User: The target is a cobalamin adenosyltransferase-like domain-containing protein from Bacillota.

Target sequence: MRFITETELRDLYKAEPFTAYTLEPRTKLTPEARQFLVDRGIKLAEAQDSKSKSTGNGNGKSGTEQESWNVLRLRRRMESLESLFLMVGANLLSGGSTVLAEEVFALGRCFSEVKKTAWEQTSPVNLQFQDWSEAEMKNCSTYLGKHFDITEFHVRTENGAAIASLNHLRATLRELESAVLEAYWDKEFNVCSRQDLIEKINLIMNILCVMIWKCLGGQQCKT

Starting nanobody, numbered sequentially along the chain: QVQLQESGGGLVQPGGSLRLSCAASGLIESIAYMGWFRQAPGKEREFVAMIRWGGSSTDYADSVKGRFTISRDNGKNTVYLQMDSLKPEDTAVYYCAALILEFVPGEGFVAYVSWGQGTQVTVSS

The predicted pose of the binder on its target:
């Protein structure tokens, strides 16, 4: 039984970057070596004979080197967006918008659950925001409108600072949606393999649109 | 859709006055704010004034504060810009703008700005 160390993997990676590592028979990874692969989004596979039964069970998601980098980029963007929720909430508190700040912190916790399920490769749980169900979230804004376009005019209104901050979150979530498509595009079937993440991202974006709408003096569909 | 029609532009001498009008039609219940922007030749469009549609809250660009007054005719869905003490630097195309809040079945919440065609104001001696 031979153990593959982090140092060995790091040296191999420096020589020629790889997106998958095949573990030979009678070898095991040290904990640090396993963490190295996880940190870089590198797929672990066990060496197998020419028969394909074990390949389907042991490989997880297959990808090119580009797909591995896209997953890493997605993870970094999710970390950044989590931080942005905290920054917006803090700015709202500083500006005296305490109720709205608490709503942003709660929505940030919803996003953290989506991030957790993406990183652990599990199914997302149903989101709950205050007393809203997912069905109610969908009913209030089934689609993002082609004309949901926040401009200087909107930011000059009475709640303009809050509107700008919420719109930054909304726009960043929209960019994240594209990153999910990029990381999890199934070329064989021409679909996203993590459409479940996209649905949760869209629910969070819908809540942000309702919050902006309220800041502009609009009536919510659920009051 | 909201449609906006400006009127009242023209040529005026420095120190003179003009009153611009903007009539709103169509889905006017979707209007949250009305305002005026202007664009001088070779410059970017800039904010002039705004008024809350269901109230009297107003705001002005510093360059026009004290000289321009925005008002609304509650019965006629019309916004006015009274421009006094006009200066040559006020020469621009003035655009009426409406901040629209809408819920569109199949589209969701929609927030955008609807623009008029603009009216020319020229201040020259």
């Amino acid at each position: 039984m031979r153990f593959i160390t982090e140092t060995e993997l790091r040296d191999l990676y420096k020589a020629e970057p790889f997106t998958a590592y095949t573990l030979e028979p009678r070898t095991k990874l040290t904990p640090e070596a396993r963490q190295f692969l996880v940190d870089r989004g590198i797929k672990l596979a066990e060496a197998q004979d020419s028969k394909s039964k074990s390949t389907g069970n042991g490989n997880g998601k297959s990808g090119t080197e580009q797909e591995s980098w896209n997953v890493l980029r997605l993870r970094r963007r999710m970390e950044s967006l989590e931080s942005l929720f905290l920054m917006v909430g803090a700015n709202l508190l500083s500006g005296g918008s305490t109720v709205l700040a608490e709503e942003v912190f709660a929505l940030g916790r919803c996003f953290s659950e989506v991030k957790k399920t993406a990183w652990e490769q599990t199914s997302p749980v149903n989101l709950q925001f205050q007393d809203w169900s997912e069905a109610e979230m969908k009913n209030c804004s089934t689609y993002l409108g082609k004309h949901f376009d926040i401009t200087e005019f909107h930011v000059r209104t009475e709640n303009g600072a809050a509107i700008a901050s919420l719109n930054h979150l909304r726009a960043t979530l929209r960019e994240l949606e594209s990153a999910v498509l990029e990381a999890y595009w199934d070329k064989e079937f021409n679909v996203c393999s993590r459409q479940d993440l996209i649905e949760k991202i869209n629910l969070i974006m819908n809540i942000l649109c309702v919050m902006i709408w309220k800041c502009l003096g609009g009536q919510q569909c659920k009051t | 859709q909201v449609q906006l029609q400006e009127s009242g532009g023209g040529l005026v001498q420095p120190g003179g006055s003009l009153r611009l009008s903007c009539a709103a039609s169509g889905l006017i219940e979707s209007i949250a704010y009305m305002g005026w922007f202007r664009q001088a030749p070779g410059k970017e469009r800039e904010f002039v004034a705004m008024i809350r549609w269901g109230g009297s809250s107003t705001d002005y660009a510093d360059s026009v504060k004290g000289r321009f007054t925005i008002s609304r005719d509650n019965g006629k869905n019309t916004v006015y810009l009274q421009m006094d003490s006009l200066k040559p630097e006020d020469t621009a195309v003035y655009y009426c703008a409406a901040l629209i809040l809408e819920f569109v079945p199949g589209e969701g919440f929609v927030a955008y700005v609807s623009w008029g065609q603009g009216t020319q104001v020229t201040v020259s001696s």

All structures and outcomes here are computed, and none of these binders has been made or measured.

Is the variant with glycine 35 to lysine and valine 110 to alanine a predicted upgrade or downgrade?

Expert: A large downgrade, with no reliable binding pose. The binder's Gly35, in CDR1, only grazes the target's Phe153, while Val110, in CDR3, rests on the target's His147. Lysine may crowd the phenylalanine and alanine may cover too little of the histidine, but the effects can't be separated.

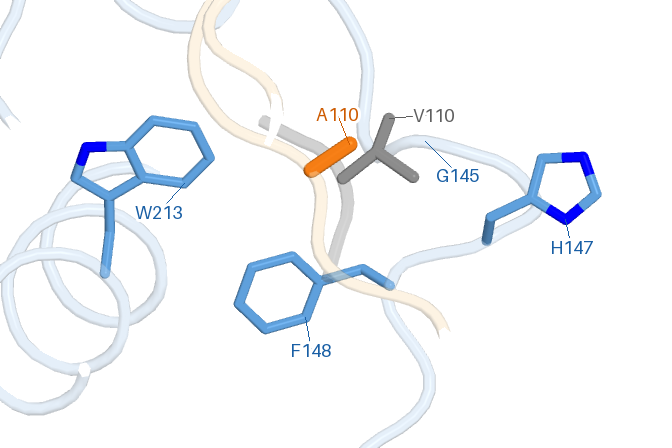
Valine 110 to alanine, overlaid on the earlier pose near target His147 and Phe148, with the old side chain gray, the new one orange and target residues blue. These views use one predicted model apiece and draw its polar contacts as dashes; the discussion ignores those that don't recur across predictions.

User: With glycine 35 to tyrosine and glutamate 107 to leucine, is the predicted binder stronger or weaker?

Expert: Much weaker, again without a dependable pose. Glu107, in CDR3, only brushes the target's Tyr143, Leu144 and Lys146. Both variants so far put a large residue at binder position 35, which hints at little room there.

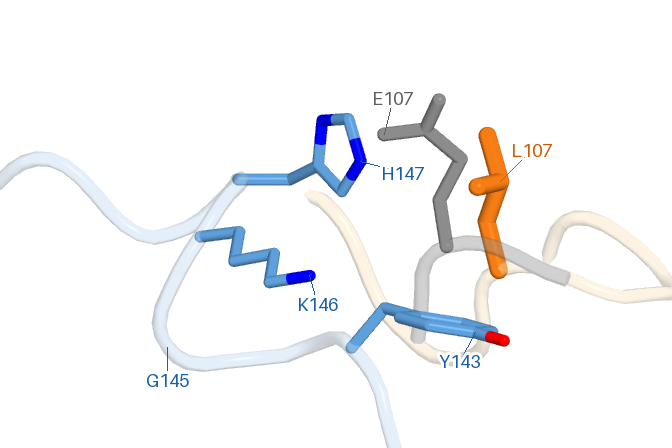
Glutamate 107 to leucine, with target Tyr143, Lys146 and His147.

User: Is modelled binding gained or reduced with leucine 99 to phenylalanine and phenylalanine 109 to leucine, both in CDR3?

Expert: Sharply reduced, and no convincing pose emerges. Leu99 sits against the target's Phe153, His154 and Leu216, and Phe109 against its Ser141, Phe148, Val210 and Trp213. Both sites stay hydrophobic, so shape is the likely problem in at least one.

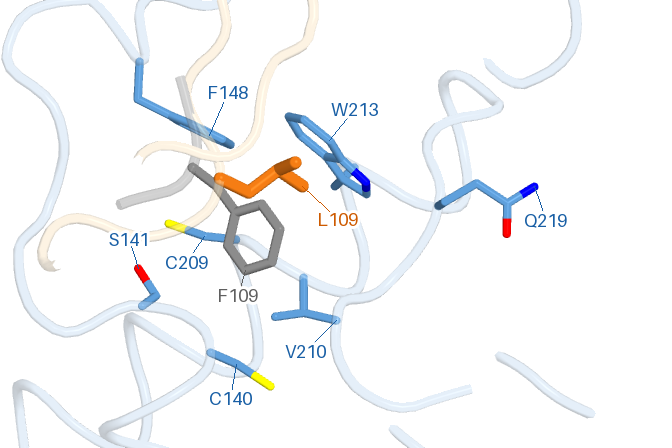
Phenylalanine 109 to leucine, overlaid on the earlier pose near target Phe148, Val210 and Trp213.

User: Gain, loss or no change predicted from alanine 111 to asparagine, in CDR3?

Expert: A gain, and this becomes the baseline. Ala111 touches the target's Phe148 and forms backbone hydrogen bonds with its His147 and Asp149. Asn111 no longer shows those bonds, but keeps Phe148 and hydrogen-bonds to the target's His154. The larger side chain probably uses space that alanine leaves empty.

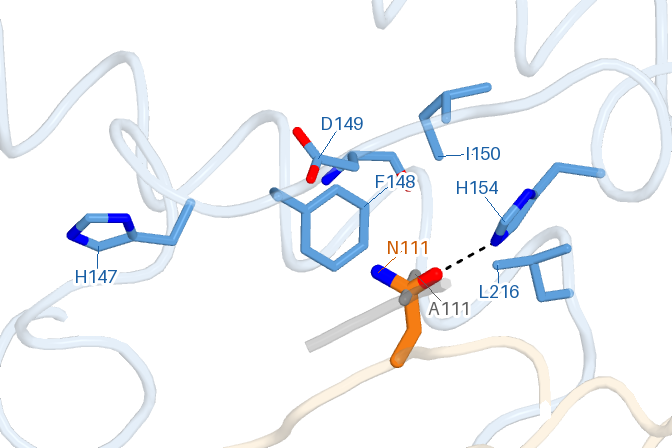
Alanine 111 to asparagine, with target Phe148, Asp149 and His154.

User: Is leucine 101 to valine, in CDR3, expected to increase affinity?

Expert: No, a large decrease is expected. Both side chains touch the target's Trp213 and Leu216, so the contacts don't explain it. Perhaps the shorter, beta-branched valine fits less snugly.

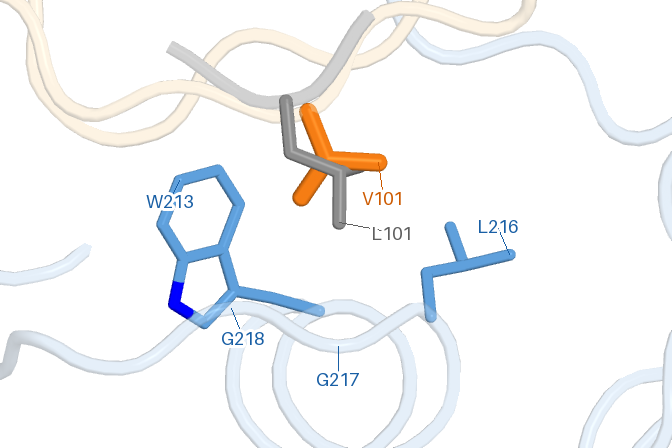
Leucine 101 to valine, with target Trp213 and Leu216.

User: Do arginine 52 to alanine and phenylalanine 103 to tyrosine make a predicted upgrade or downgrade?

Expert: A downgrade. Arg52, in CDR2, forms a salt bridge with the target's Glu158, and Phe103, in CDR3, leans on its Cys221. Neither replacement holds a lasting contact. Losing the charge pair or adding a hydroxyl at a nonpolar contact could each be responsible.

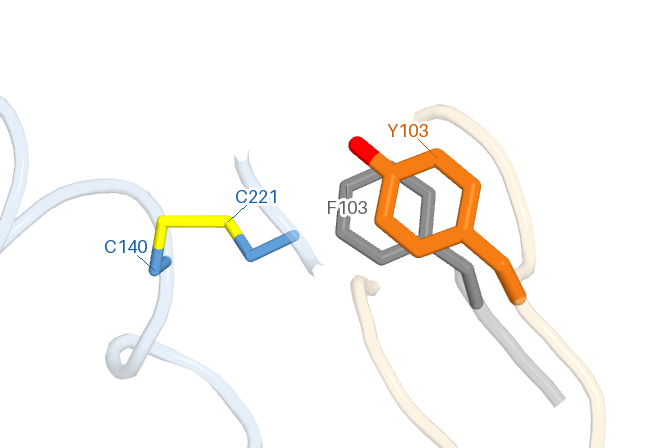
Phenylalanine 103 to tyrosine, with target Cys140 and Cys221.

User: Would leucine 101 to arginine with asparagine 111 to tyrosine give a stronger or weaker binder in the model?

Expert: Far weaker, with no trustworthy pose. Arginine brings charge to where leucine meets the target's hydrophobic Trp213 and Leu216. Tyrosine may also be too bulky for asparagine's place beside the target's Phe148 and His154.

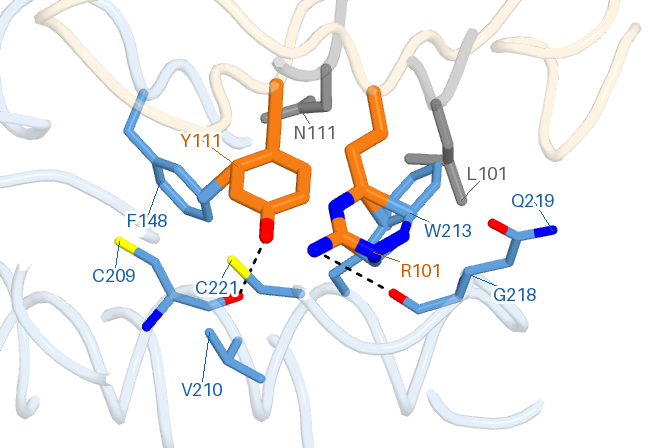
Leucine 101 to arginine and asparagine 111 to tyrosine, with target Phe148, Val210 and Trp213.

User: Is predicted binding gained or reduced with phenylalanine 109 to tryptophan?

Expert: Reduced. In the current baseline, Phe109 nestles among the target's Leu144, Phe148, Val210 and Trp213. Tryptophan keeps only Leu144 and Trp213, suggesting that the larger ring can't settle as deeply.

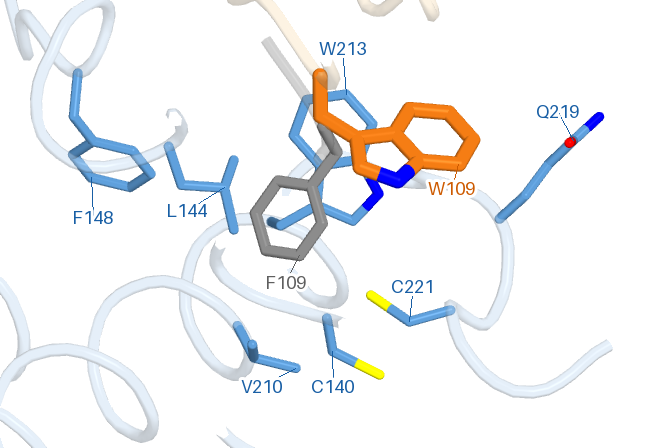
Phenylalanine 109 to tryptophan, with target Leu144, Phe148, Val210 and Trp213.

User: And phenylalanine 109 to aspartate: a computed gain, loss or no change?

Expert: A loss. Of those four target residues, aspartate reaches only Trp213. A short, charged side chain seems poorly suited to this hydrophobic pocket.

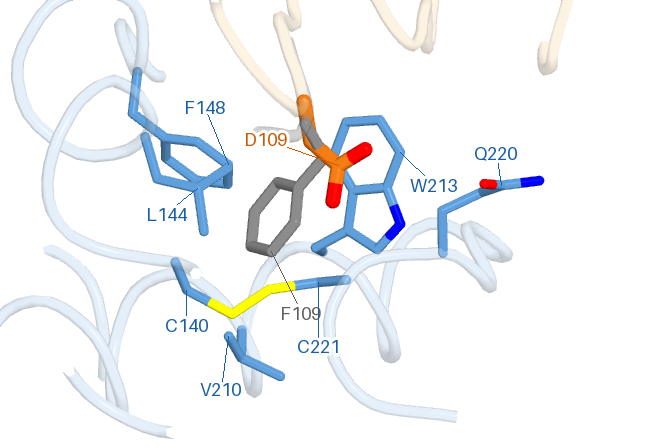
Phenylalanine 109 to aspartate, with target Leu144, Phe148, Val210 and Trp213.

User: Are arginine 52 to lysine and leucine 99 to proline expected to raise affinity?

Expert: No, a steep drop is expected, and the pose is uncertain. Lysine keeps the charge but may not match arginine's geometry at the target's Glu158. Proline restricts the backbone and may disturb CDR3 where leucine meets the target's Phe153 and His154. Either could be the cause.

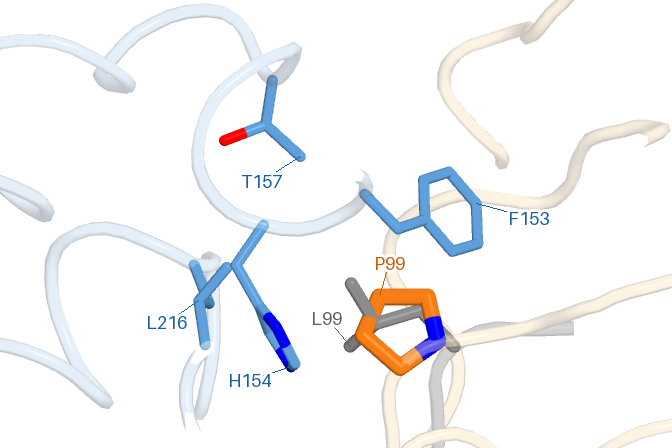
Leucine 99 to proline, with target Phe153 and His154.

User: Is leucine 99 to isoleucine with phenylalanine 109 to leucine a predicted upgrade or downgrade?

Expert: An upgrade, and both changes enter the baseline. Ile99 still touches the target's Phe153 and His154. Leu109 gives up the target's Phe148, keeps Leu144, Val210 and Trp213, and adds Cys221 and Cys140, including a backbone hydrogen bond to Cys140. Elsewhere, the binder's Tyr33, in CDR1, reaches the target's Leu216, and Asn111 bonds to the backbone of the target's Asp149.

Neither change can take sole credit. Leucine evidently can fit at 109, though, so Phe99 is the likelier problem in the earlier pairing, which also had a different baseline.

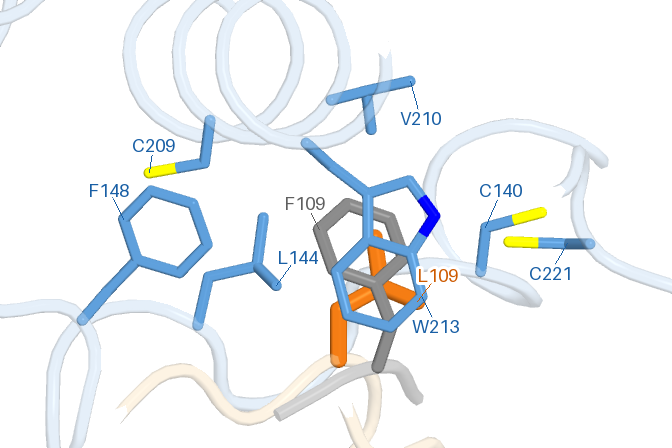
Phenylalanine 109 to leucine, with target Cys140, Leu144, Val210, Trp213 and Cys221.

User: With glycine 106 to proline, in CDR3, is modelled binding stronger or weaker?

Expert: Much weaker, without a credible pose. Gly106 only skims the target's Thr142 and Tyr143, so lost packing explains little. Proline, rigid and lacking an amide hydrogen, may prevent the loop shape needed here.

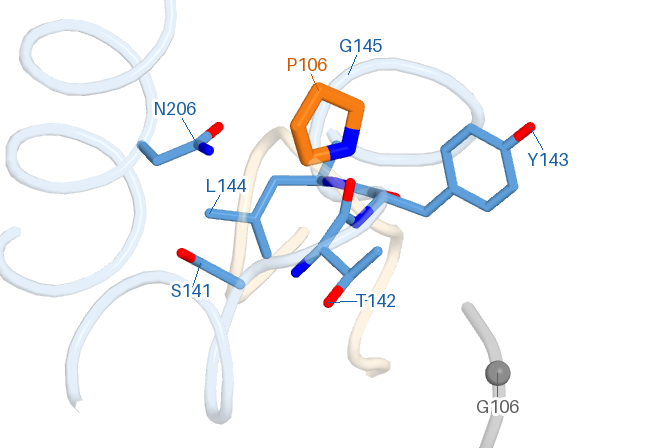
Glycine 106 to proline, overlaid on the earlier pose near target Thr142 and Tyr143.

User: Is computed binding gained or reduced with asparagine 111 to isoleucine and valine 113 to isoleucine?

Expert: Greatly reduced, and the pose moves. Ile111 retains the target's Phe148 but loses asparagine's hydrogen bonds to His147, Asp149 and His154. Ile113, in CDR3, loses valine's contact with the target's Phe153. The binder's Tyr33 also leaves Phe153 and Leu216, and its Leu109 loses the bond to Cys140. With so much displaced, blame is hard to assign.

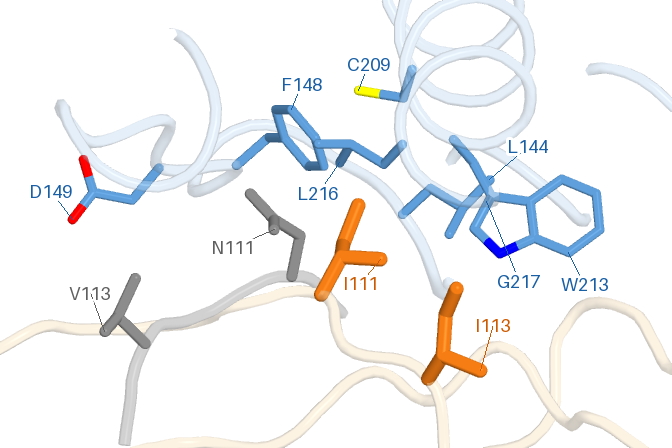
Asparagine 111 to isoleucine and valine 113 to isoleucine, with target Phe148, Asp149 and Trp213.

User: Gain, loss or no change predicted from valine 110 to arginine with asparagine 111 to isoleucine?

Expert: A gain, and both join the baseline. Arg110 lies against the target's His147, as valine does. Ile111 gives up the His154 hydrogen bond but pairs its backbone with the target's His147 and Asp149, and touches Phe148, Trp213 and Leu216, a hydrophobic group that plausibly suits it. The binder's Phe103 gains Trp213 and Cys221 and its Met50, in CDR2, gains Arg156, while Tyr33 loses Phe153.

Since the previous variant also has Ile111, the contrast suggests that Ile113 hurts, that Arg110 helps, or both.

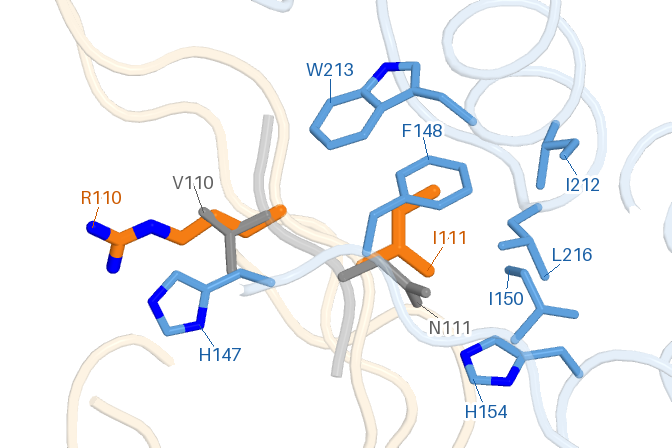
Valine 110 to arginine and asparagine 111 to isoleucine, with target His147, Phe148, Trp213 and Leu216.

User: Is isoleucine 99 to tryptophan expected to increase affinity?

Expert: No, a large decrease is expected, with no reliable pose. The space beside the target's Phe153 and His154 accepts leucine and isoleucine but appears too tight for an aromatic ring, consistent with the Phe99 variant.

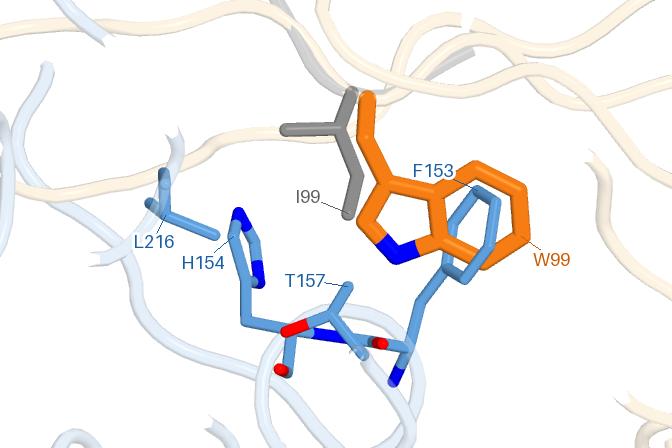
Isoleucine 99 to tryptophan, overlaid on the earlier pose near target Phe153 and His154.

User: Are glycine 106 to lysine and arginine 110 to tyrosine a predicted upgrade or downgrade?

Expert: Neither; it's a sideways move, so the baseline stays. Tyr110 keeps arginine's contact with the target's His147, while Lys106 loses the backbone hydrogen bond that glycine now makes to the target's Thr142. Elsewhere, contacts with the target's Glu158 and Cys140 are added, and others with Trp213 and Tyr143 drop away. Both positions seem fairly tolerant, unless the effects cancel.

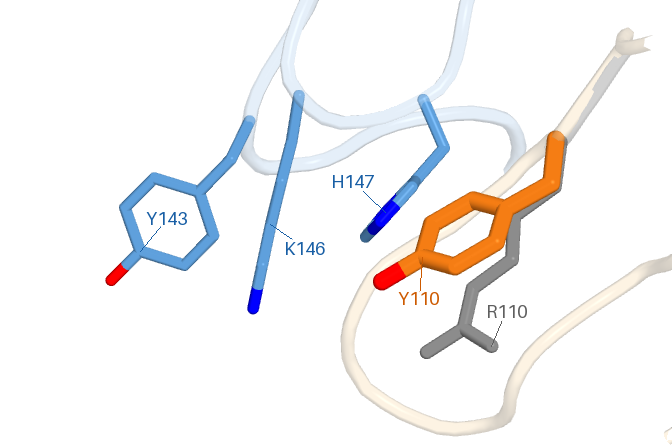
Arginine 110 to tyrosine, with target Tyr143, Lys146 and His147.

User: Would isoleucine 111 to arginine with tyrosine 112 to glutamate be a stronger or weaker binder in the model?

Expert: Far weaker, with no dependable pose. Arginine puts a long, charged side chain where isoleucine meets the target's Phe148, Trp213 and Leu216. Tyr112, in CDR3, makes only glancing contact with the target, but glutamate there might be repelled by the target's Asp149. Either change could contribute.

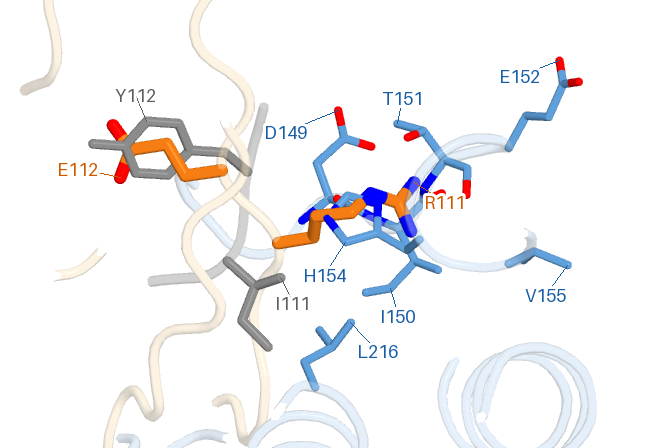
Isoleucine 111 to arginine and tyrosine 112 to glutamate, overlaid on the earlier pose near target Asp149, His154 and Leu216.

User: Which design is best overall?

Expert: The one carrying leucine 99 to isoleucine, phenylalanine 109 to leucine, valine 110 to arginine and alanine 111 to isoleucine. It is predicted to bind far better than the starting nanobody, with a confidently modelled interface.

Its sequence is: QVQLQESGGGLVQPGGSLRLSCAASGLIESIAYMGWFRQAPGKEREFVAMIRWGGSSTDYADSVKGRFTISRDNGKNTVYLQMDSLKPEDTAVYYCAAIILEFVPGEGLRIYVSWGQGTQVTVSS

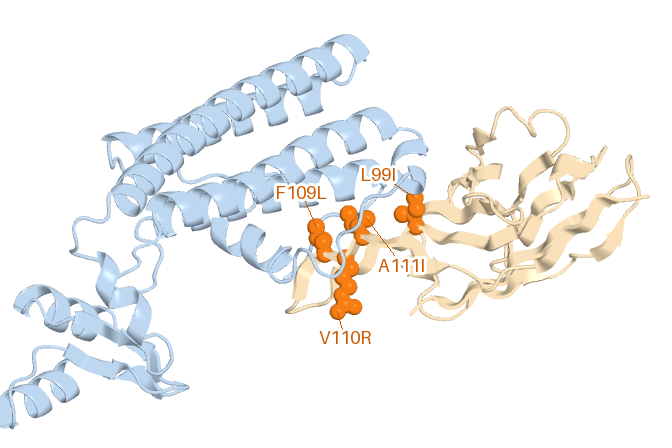
The whole final complex, with the target pale blue, the binder pale orange and side chains that differ from the start as orange spheres.

User: What does this target want from a binder?

Expert: The predictions favor closely fitting hydrophobic side chains in CDR3. The binder's Leu101, Phe103, Leu109 and Ile111 surround the target's Trp213, while Ile99, Val113, Ala97, Met50 and framework Phe37 gather around its Phe153. Positions 99, 101, 109 and 111 fare best with medium-sized aliphatic residues, and exact shape seems to matter.

The favored design also bonds the CDR3 backbone to the target's Cys140, Thr142, Tyr143, His147 and Asp149, and holds its Glu158 with the binder's Arg52 and Ser57. Position 110 appears to accept varied side chains against His147.

The predictions argue against tryptophan at 99 or 109, aspartate at 109, valine at 101 and proline at 106. Seen only in paired changes, and so less certain, are the warnings against bulk at 35, replacing Arg52, phenylalanine or proline at 99, arginine at 101 or 111, tyrosine at 103 or 111, and isoleucine at 113.